# Mutating a minibinder against Microvirga ribonuclease H

The starting design is a 73-residue helical minibinder that rests its second and third helices against ribonuclease H from Microvirga.

Target sequence: MPAIMGSALIYTDGACIGSGGGCPGGYAALVLLDGREQIIIGQSLATTSSAMELMGVISALEALPAHTPAEIYSDSQYVVIGVTERLPWWRSRGWRIIKGGKLANKNLWQRLSALQEERSIAWHWLKGHAGDPRNERVHALAYGQACLAAATRGRG

Starting binder: MSEEERERRRMRKRFREAKDRLEKRARRVEDPEKRKDVLLVIKEYRDEVRDDPDQIAKTPLFMIKDVEDLINQ

Co-folded model of the target and the binder:
Amino acid sequence: MPAIMGSALIYTDGACIGSGGGCPGGYAALVLLDGREQIIIGQSLATTSSAMELMGVISALEALPAHTPAEIYSDSQYVVIGVTERLPWWRSRGWRIIKGGKLANKNLWQRLSALQEERSIAWHWLKGHAGDPRNERVHALAYGQACLAAATRGRG
Amino acid sequence: MSEEERERRRMRKRFREAKDRLEKRARRVEDPEKRKDVLLVIKEYRDEVRDDPDQIAKTPLFMIKDVEDLINQ
Repeated sequence: MPAIMGSALIYTDGACIGSGGGCPGGYAALVLLDGREQIIIGQSLATTSSAMELMGVISALEALPAHTPAEIYSDSQYVVIGVTERLPWWRSRGWRIIKGGKLANKNLWQRLSALQEERSIAWHWLKGHAGDPRNERVHALAYGQACLAAATRGRG
Repeated sequence: MSEEERERRRMRKRFREAKDRLEKRARRVEDPEKRKDVLLVIKEYRDEVRDDPDQIAKTPLFMIKDVEDLINQ
């Protein structure tokens, strides 16, 4: 059964309009698997750029069959260093980083940790603005979703 | 002083500067419970650096992001 022999190639990004939290935001992923391209997008009326960067990765992995290996490309140091260096450390400490469970994005990090345990993931950091066409495409998609969220928020 | 010692001093300086900036922002938070939570996050990162100095190079990135997100939730 060769269904598990394919590896997904994933590019992700997240964006917010403005600085700090409570800003309209969007996320995007390009998922390439078995010769097909899937585009995943989403938005939030009030969020943070870090949450949207995480959601880009999480939504891509949640769209895959369980155990499907993935190679994930991101220009987010927060995401890549987070999953490769900080997530194992947080897990080994029993998620005891902040008393009372007030770690920003704790629930998103826990979701990502569970998804990573389901499959083999290779993480690839991209230098931003280096001209990778797929990275530029997910930037545009995520920013477009943030703009749509901003327009919706302005009407309401 | 060795190059390793000089680099370690730079990393401590970067961490201290980030910590001081974030504490200043945290004191301006009006909600007393949120202010307390933000200051606790900063203290947890300081304790992390004290207890595991090898983490100091990457800690400012996560401390800044976590504190800013918490302030603005």

On binder helix 3, Phe62 nestles among target Tyr78, Ile81, Gly82, Arg86 and Trp90, while Lys58 pairs with target Glu85. Helix 2 lies against the target loop bearing Ile98 and Lys99. None of these binders has been made or assayed, so structures and binding effects alike are computed. Each trial mutates the parent, the best binder so far.

## Trial 1

Problem: Does p.Lys65Arg make a better binder?

Solution: Yes, predicted binding improves, and this variant becomes the parent. On helix 3, lysine contacts only target Tyr78. Arginine keeps that contact, hydrogen-bonds to target Ser50 and forms a salt bridge with target Glu53. Its broad guanidinium group probably suits this polar patch.

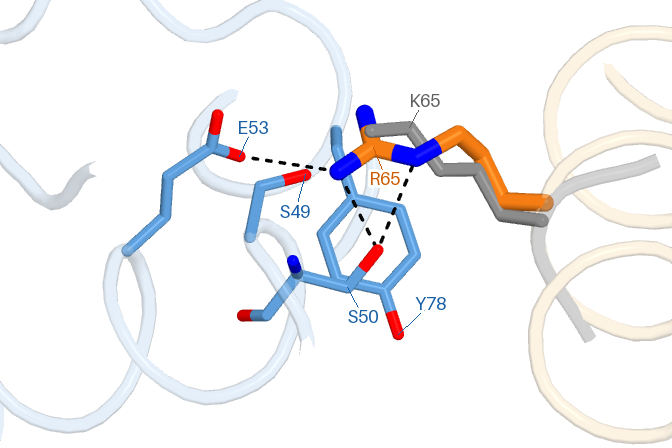
The p.Lys65Arg site, with the old side chain gray, the new one orange, and target Ser50, Glu53 and Tyr78 blue. Each close-up shows one of several predicted models, with close polar atoms joined by dashes; the text follows the consensus of the predictions, so the two can differ.

## Trial 2

Problem: Does the p.Phe62Met variant bind better or worse than the parent?

Solution: Neither; predicted binding is about the same, so Phe62 stays. Methionine touches the same target residues, including Tyr78, Ile81 and Trp90, suggesting that hydrophobic filling matters more here than an aromatic ring.

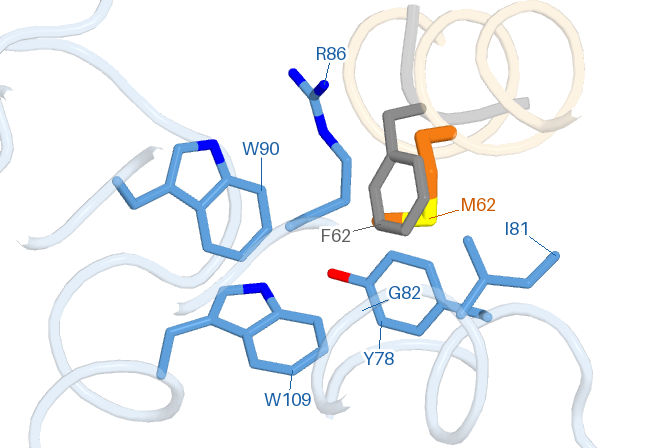
The p.Phe62Met site amid target Tyr78, Ile81, Arg86 and Trp90.

## Trial 3

Problem: Is p.Arg65Pro worth synthesizing for tighter binding?

Solution: No, it is predicted to bind worse. Proline still touches target Tyr78 but gives up target Ser50 and Glu53. Lacking a backbone amide hydrogen, it may also disturb helix 3.

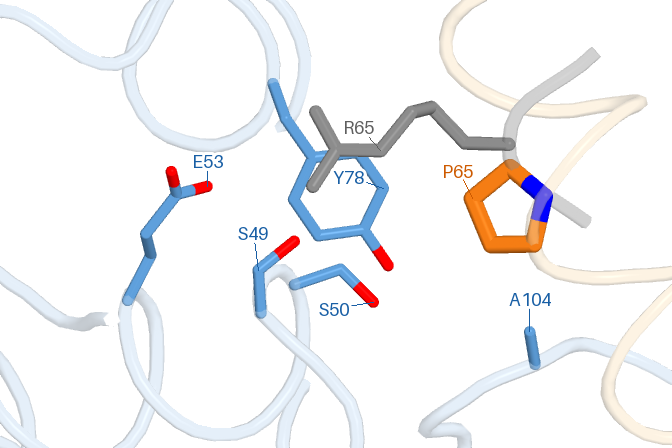
The p.Arg65Pro site with target Ser50, Glu53 and Tyr78.

## Trial 4

Problem: Does p.Thr59Trp improve the binder?

Solution: No, modelled binding weakens. Threonine on helix 3 grazes target Arg86, whereas tryptophan finds no lasting partner. Binder Glu48 and Gln55 also lose their bonds to that arginine, so the bulky ring may unsettle its surroundings.

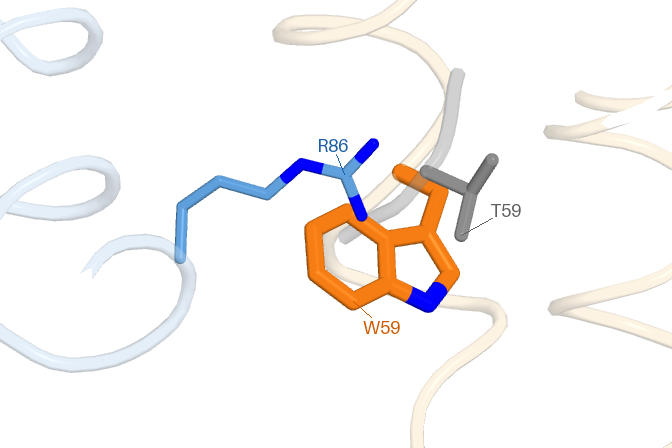
The p.Thr59Trp site with target Arg86.

## Trial 5

Problem: Do p.Lys13Gln, p.Leu40Gln and p.Arg65Glu together strengthen or weaken binding?

Solution: Neither; predicted binding is about level, and the parent stays. Position 13 on helix 1 remains off the interface, and position 40 on helix 2 loses a faint touch on target Lys99. Binder Glu65 forfeits the salt bridge but still hydrogen-bonds to target Ser50. That bond may matter more than charge, though the other mutations could mask a cost.

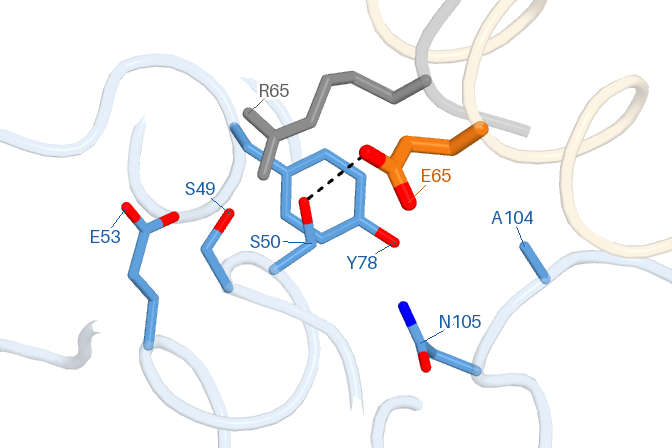
The p.Arg65Glu site with target Ser50, Glu53 and Tyr78.

## Trial 6

Problem: If tighter binding is the goal, is p.Leu40Arg worth making?

Solution: Yes, predicted binding is far better, and this becomes the parent. Leucine only brushes target Lys99, and arginine makes no stable target contact. Elsewhere, binder Gln73 gains contact with target Thr48, while binder Asn72 loses a backbone hydrogen bond to target Gly21. These contacts do not explain so large a gain.

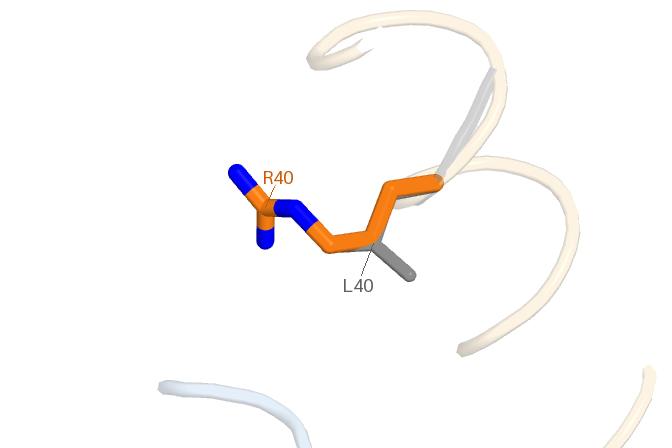
The p.Leu40Arg site, with the old binder laid onto the new pose.

## Trial 7

Problem: Do p.Glu44Asp, p.Asp54Glu and p.Ala57Val together make a better binder?

Solution: Yes, computed binding improves, and all three carry forward. On helix 2, Glu44 skims target Gly101; the shorter Asp44 hydrogen-bonds to that residue's backbone and lies against target Ile97 and Lys99. The pose shifts: binder Arg40 bonds to the backbone of target Lys99, binder Asp37 pairs with target Lys102, and binder Asp52 leaves target Trp89. Positions 54 and 57 on helix 3 stay off the interface. A closer fit to the loop may explain the gain, but no single mutation can be credited.

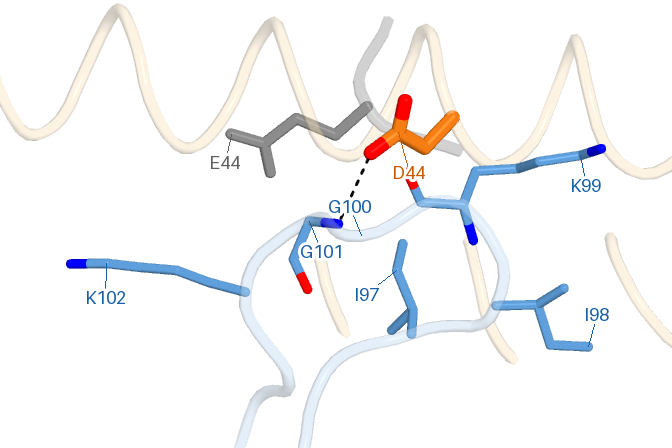
The p.Glu44Asp site with the target loop from Ile97 to Lys102.

## Trial 8

Problem: Does the p.Thr59Ser variant bind better or worse?

Solution: Worse; predicted binding drops sharply. In this parent, Thr59 hydrogen-bonds to target Arg86, which serine hardly reaches. Binder Asp51 also loses its salt bridge to target Lys99. Threonine's methyl group may steady the local geometry, though the size of the drop is hard to explain.

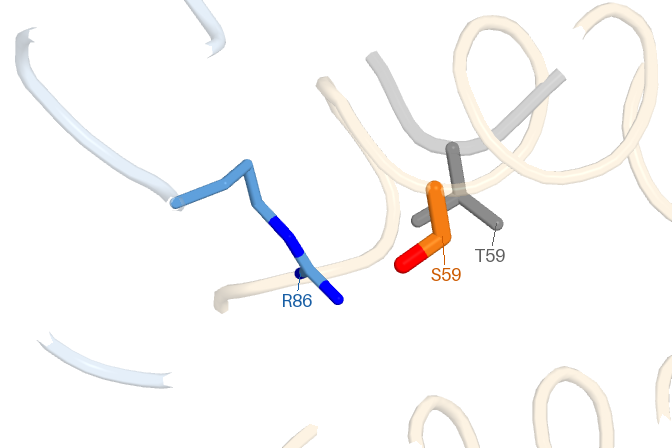
The p.Thr59Ser site with target Arg86.

## Trial 9

Problem: Is p.Asp66Leu worth synthesizing for higher affinity?

Solution: No, it is expected to bind far worse. Aspartate on helix 3 rests against target Ala104, whereas the leucine variant cannot be placed reliably on the target. This loop edge may prefer a small polar neighbour.

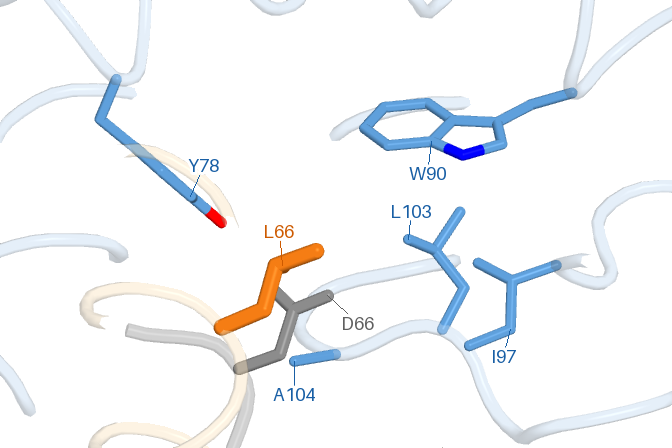
The p.Asp66Leu site with target Tyr78, Leu103 and Ala104.

## Trial 10

Problem: Does combining p.Asp47Glu, p.Phe62Trp and p.Asp66Glu improve the binder?

Solution: No, predicted binding is far worse. In the parent, Asp47 meets target Lys99, Phe62 fills the hydrophobic pocket and Asp66 meets target Ala104. The variant has no dependable binding arrangement. Every replacement is larger, so crowding is plausible, but the blame cannot be assigned.

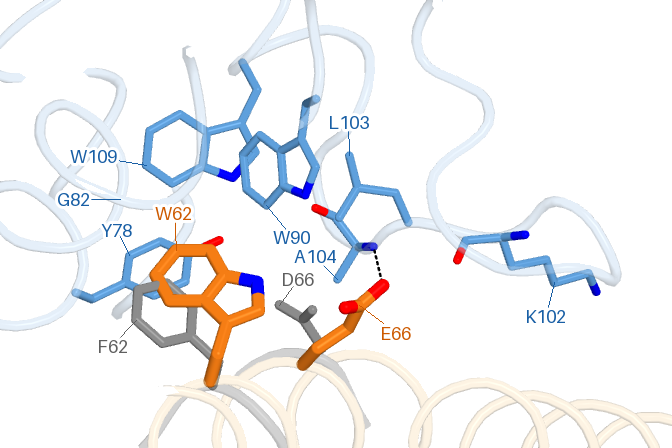
The p.Phe62Trp and p.Asp66Glu sites with target Tyr78, Trp90 and Ala104.

## Trial 11

Problem: Does p.Arg65Trp tighten or loosen binding?

Solution: It loosens modelled binding greatly. Tryptophan lies against target Gln77, Tyr78 and Ile81, abandoning target Ser50 and Glu53, and binder Asp44 loses its bond to target Gly101. Ring packing apparently cannot replace the polar contacts.

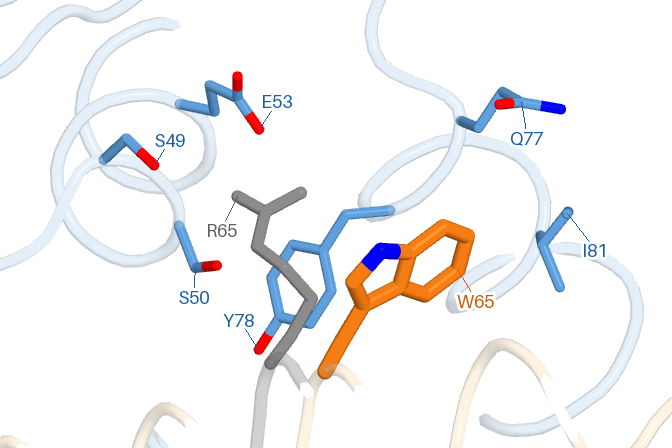
The p.Arg65Trp site with target Ser50, Glu53, Gln77, Tyr78 and Ile81.

## Trial 12

Problem: Is p.Pro60Gly worth making for tighter binding?

Solution: Likely yes; predicted binding improves, and this becomes the parent. Neither residue holds a target contact, and binder Asp51 and Thr59 lose their bonds to target Lys99 and Arg86, respectively. The contacts do not account for the gain; removing proline may let helix 3 settle more comfortably.

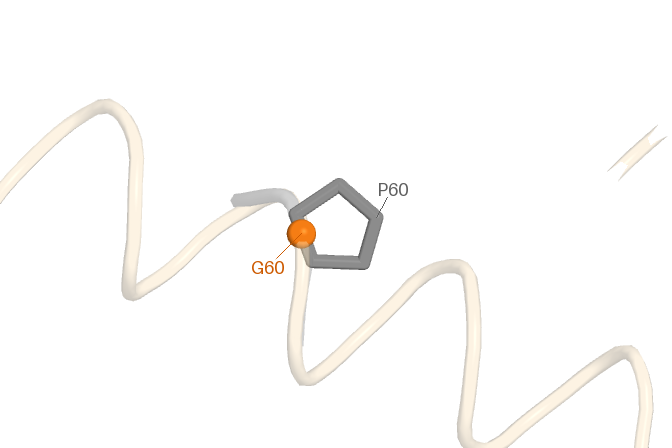
The p.Pro60Gly site, with no target residue near enough to draw.

## Trial 13

Problem: Do p.Tyr45Trp, p.Lys58Tyr and p.Leu61Phe together make a better binder?

Solution: No, a far worse one by prediction. In the parent, Tyr45 touches target Ile97, Lys58 pairs with target Glu85, and Leu61 touches target Gln77. The variant's placement is too uncertain to assign contacts. Added bulk, the lost charge or both could be responsible.

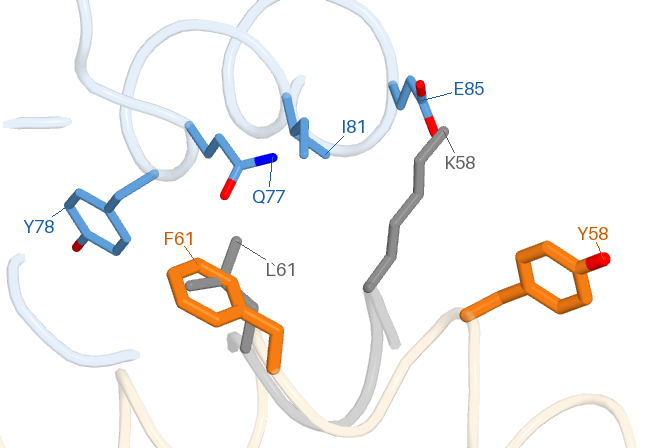
The p.Lys58Tyr and p.Leu61Phe sites, laid onto the earlier design's pose, with target Gln77, Ile81 and Glu85.

## Trial 14

Problem: Does the p.Leu70Tyr variant bind better or worse than the parent?

Solution: Worse; computed binding falls steeply. Near the end of helix 3, leucine sits against target Ala104, while tyrosine meets target Lys102 instead. Binder Asp44 and Tyr45 lose contact with target Ile97, suggesting that the larger ring disturbs the fit along the loop.

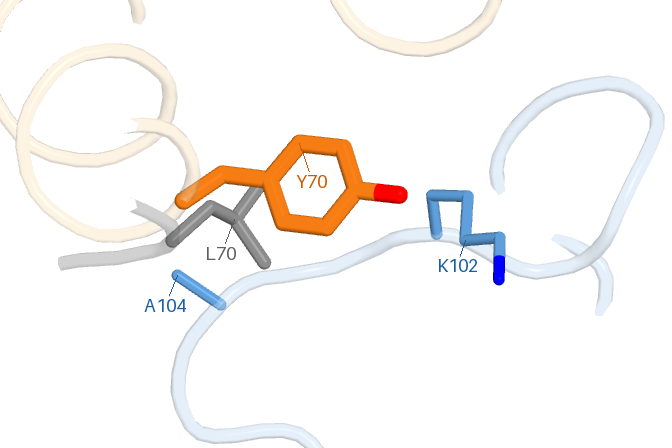
The p.Leu70Tyr site with target Lys102 and Ala104.

## Trial 15

Problem: Is a variant with p.Pro32Glu, p.Asp47Lys and p.Arg65Trp worth synthesizing?

Solution: No, it is predicted to bind far worse. Position 32 on helix 2 stays clear of the target, and Lys47 only grazes target Lys99, whose charge should suit the original aspartate better. Binder Trp65 again gives up target Ser50 and Glu53. That mutation is very costly alone in trial 11, so it may explain much of the loss.

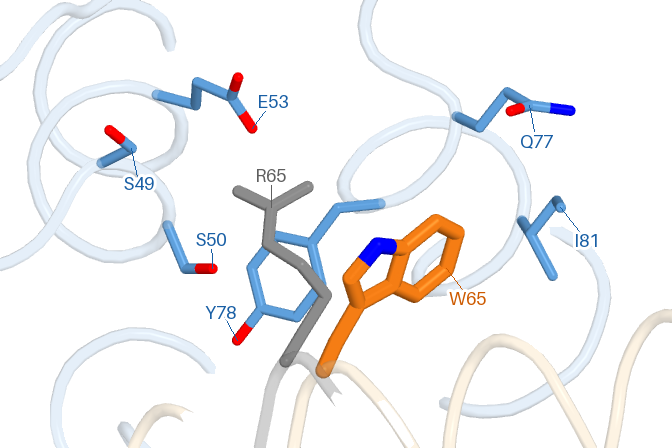
The p.Arg65Trp site with target Ser50, Glu53, Gln77 and Tyr78.

## Trial 16

Problem: Does p.Leu70Ile improve the binder?

Solution: No, predicted binding is worse. Like tyrosine, isoleucine trades target Ala104 for target Lys102. Since it matches leucine in size, side-chain shape probably matters here.

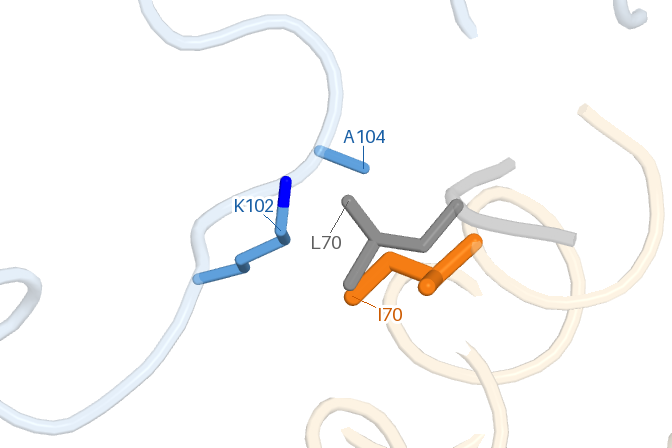
The p.Leu70Ile site with target Lys102 and Ala104.

## What this target wants from a binder

The best design comes from trial 12 and is predicted to bind far better than the start, with a confidently modelled interface. It carries p.Leu40Arg, p.Glu44Asp, p.Asp54Glu, p.Ala57Val, p.Pro60Gly and p.Lys65Arg.

Final binder: MSEEERERRRMRKRFREAKDRLEKRARRVEDPEKRKDVLRVIKDYRDEVRDDPEQIVKTGLFMIRDVEDLINQ

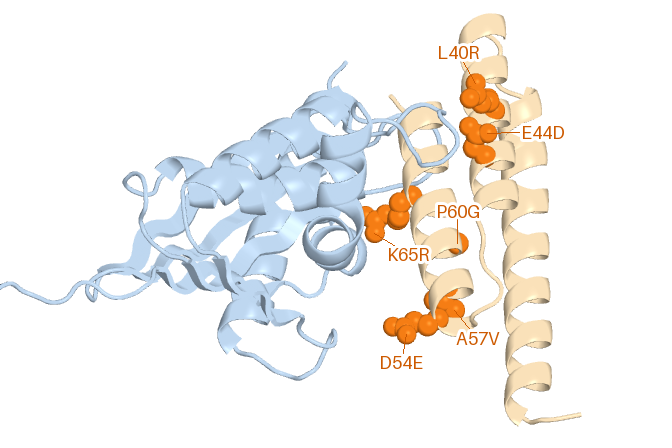
The final complex, with the target pale blue, the binder pale orange and side chains that differ from the start as orange spheres.

On helix 3, the predictions favor phenylalanine or methionine at 62, in the pocket lined by target Tyr78, Ile81 and Trp90. Position 65 does best when it hydrogen-bonds to target Ser50, with arginine the best-supported choice. Binder Lys58 pairs with target Glu85, and binder Asp69 bonds to target Thr48, Ser50 and Asn105, though neither is varied alone.

On helix 2, the favored design grips the target's lysine-bearing loop through Asp37, Asp44 and Asp47, with Val41 and Tyr45 against target Ile97. Arginine at binder position 40 and glycine at 60 are also favored, for less clear reasons.

The predictions argue against proline or tryptophan at binder position 65, leucine at 66, tryptophan at 59 and tyrosine at 70. Even conservative replacements of Thr59 and Leu70 lower predicted binding, so both are best kept.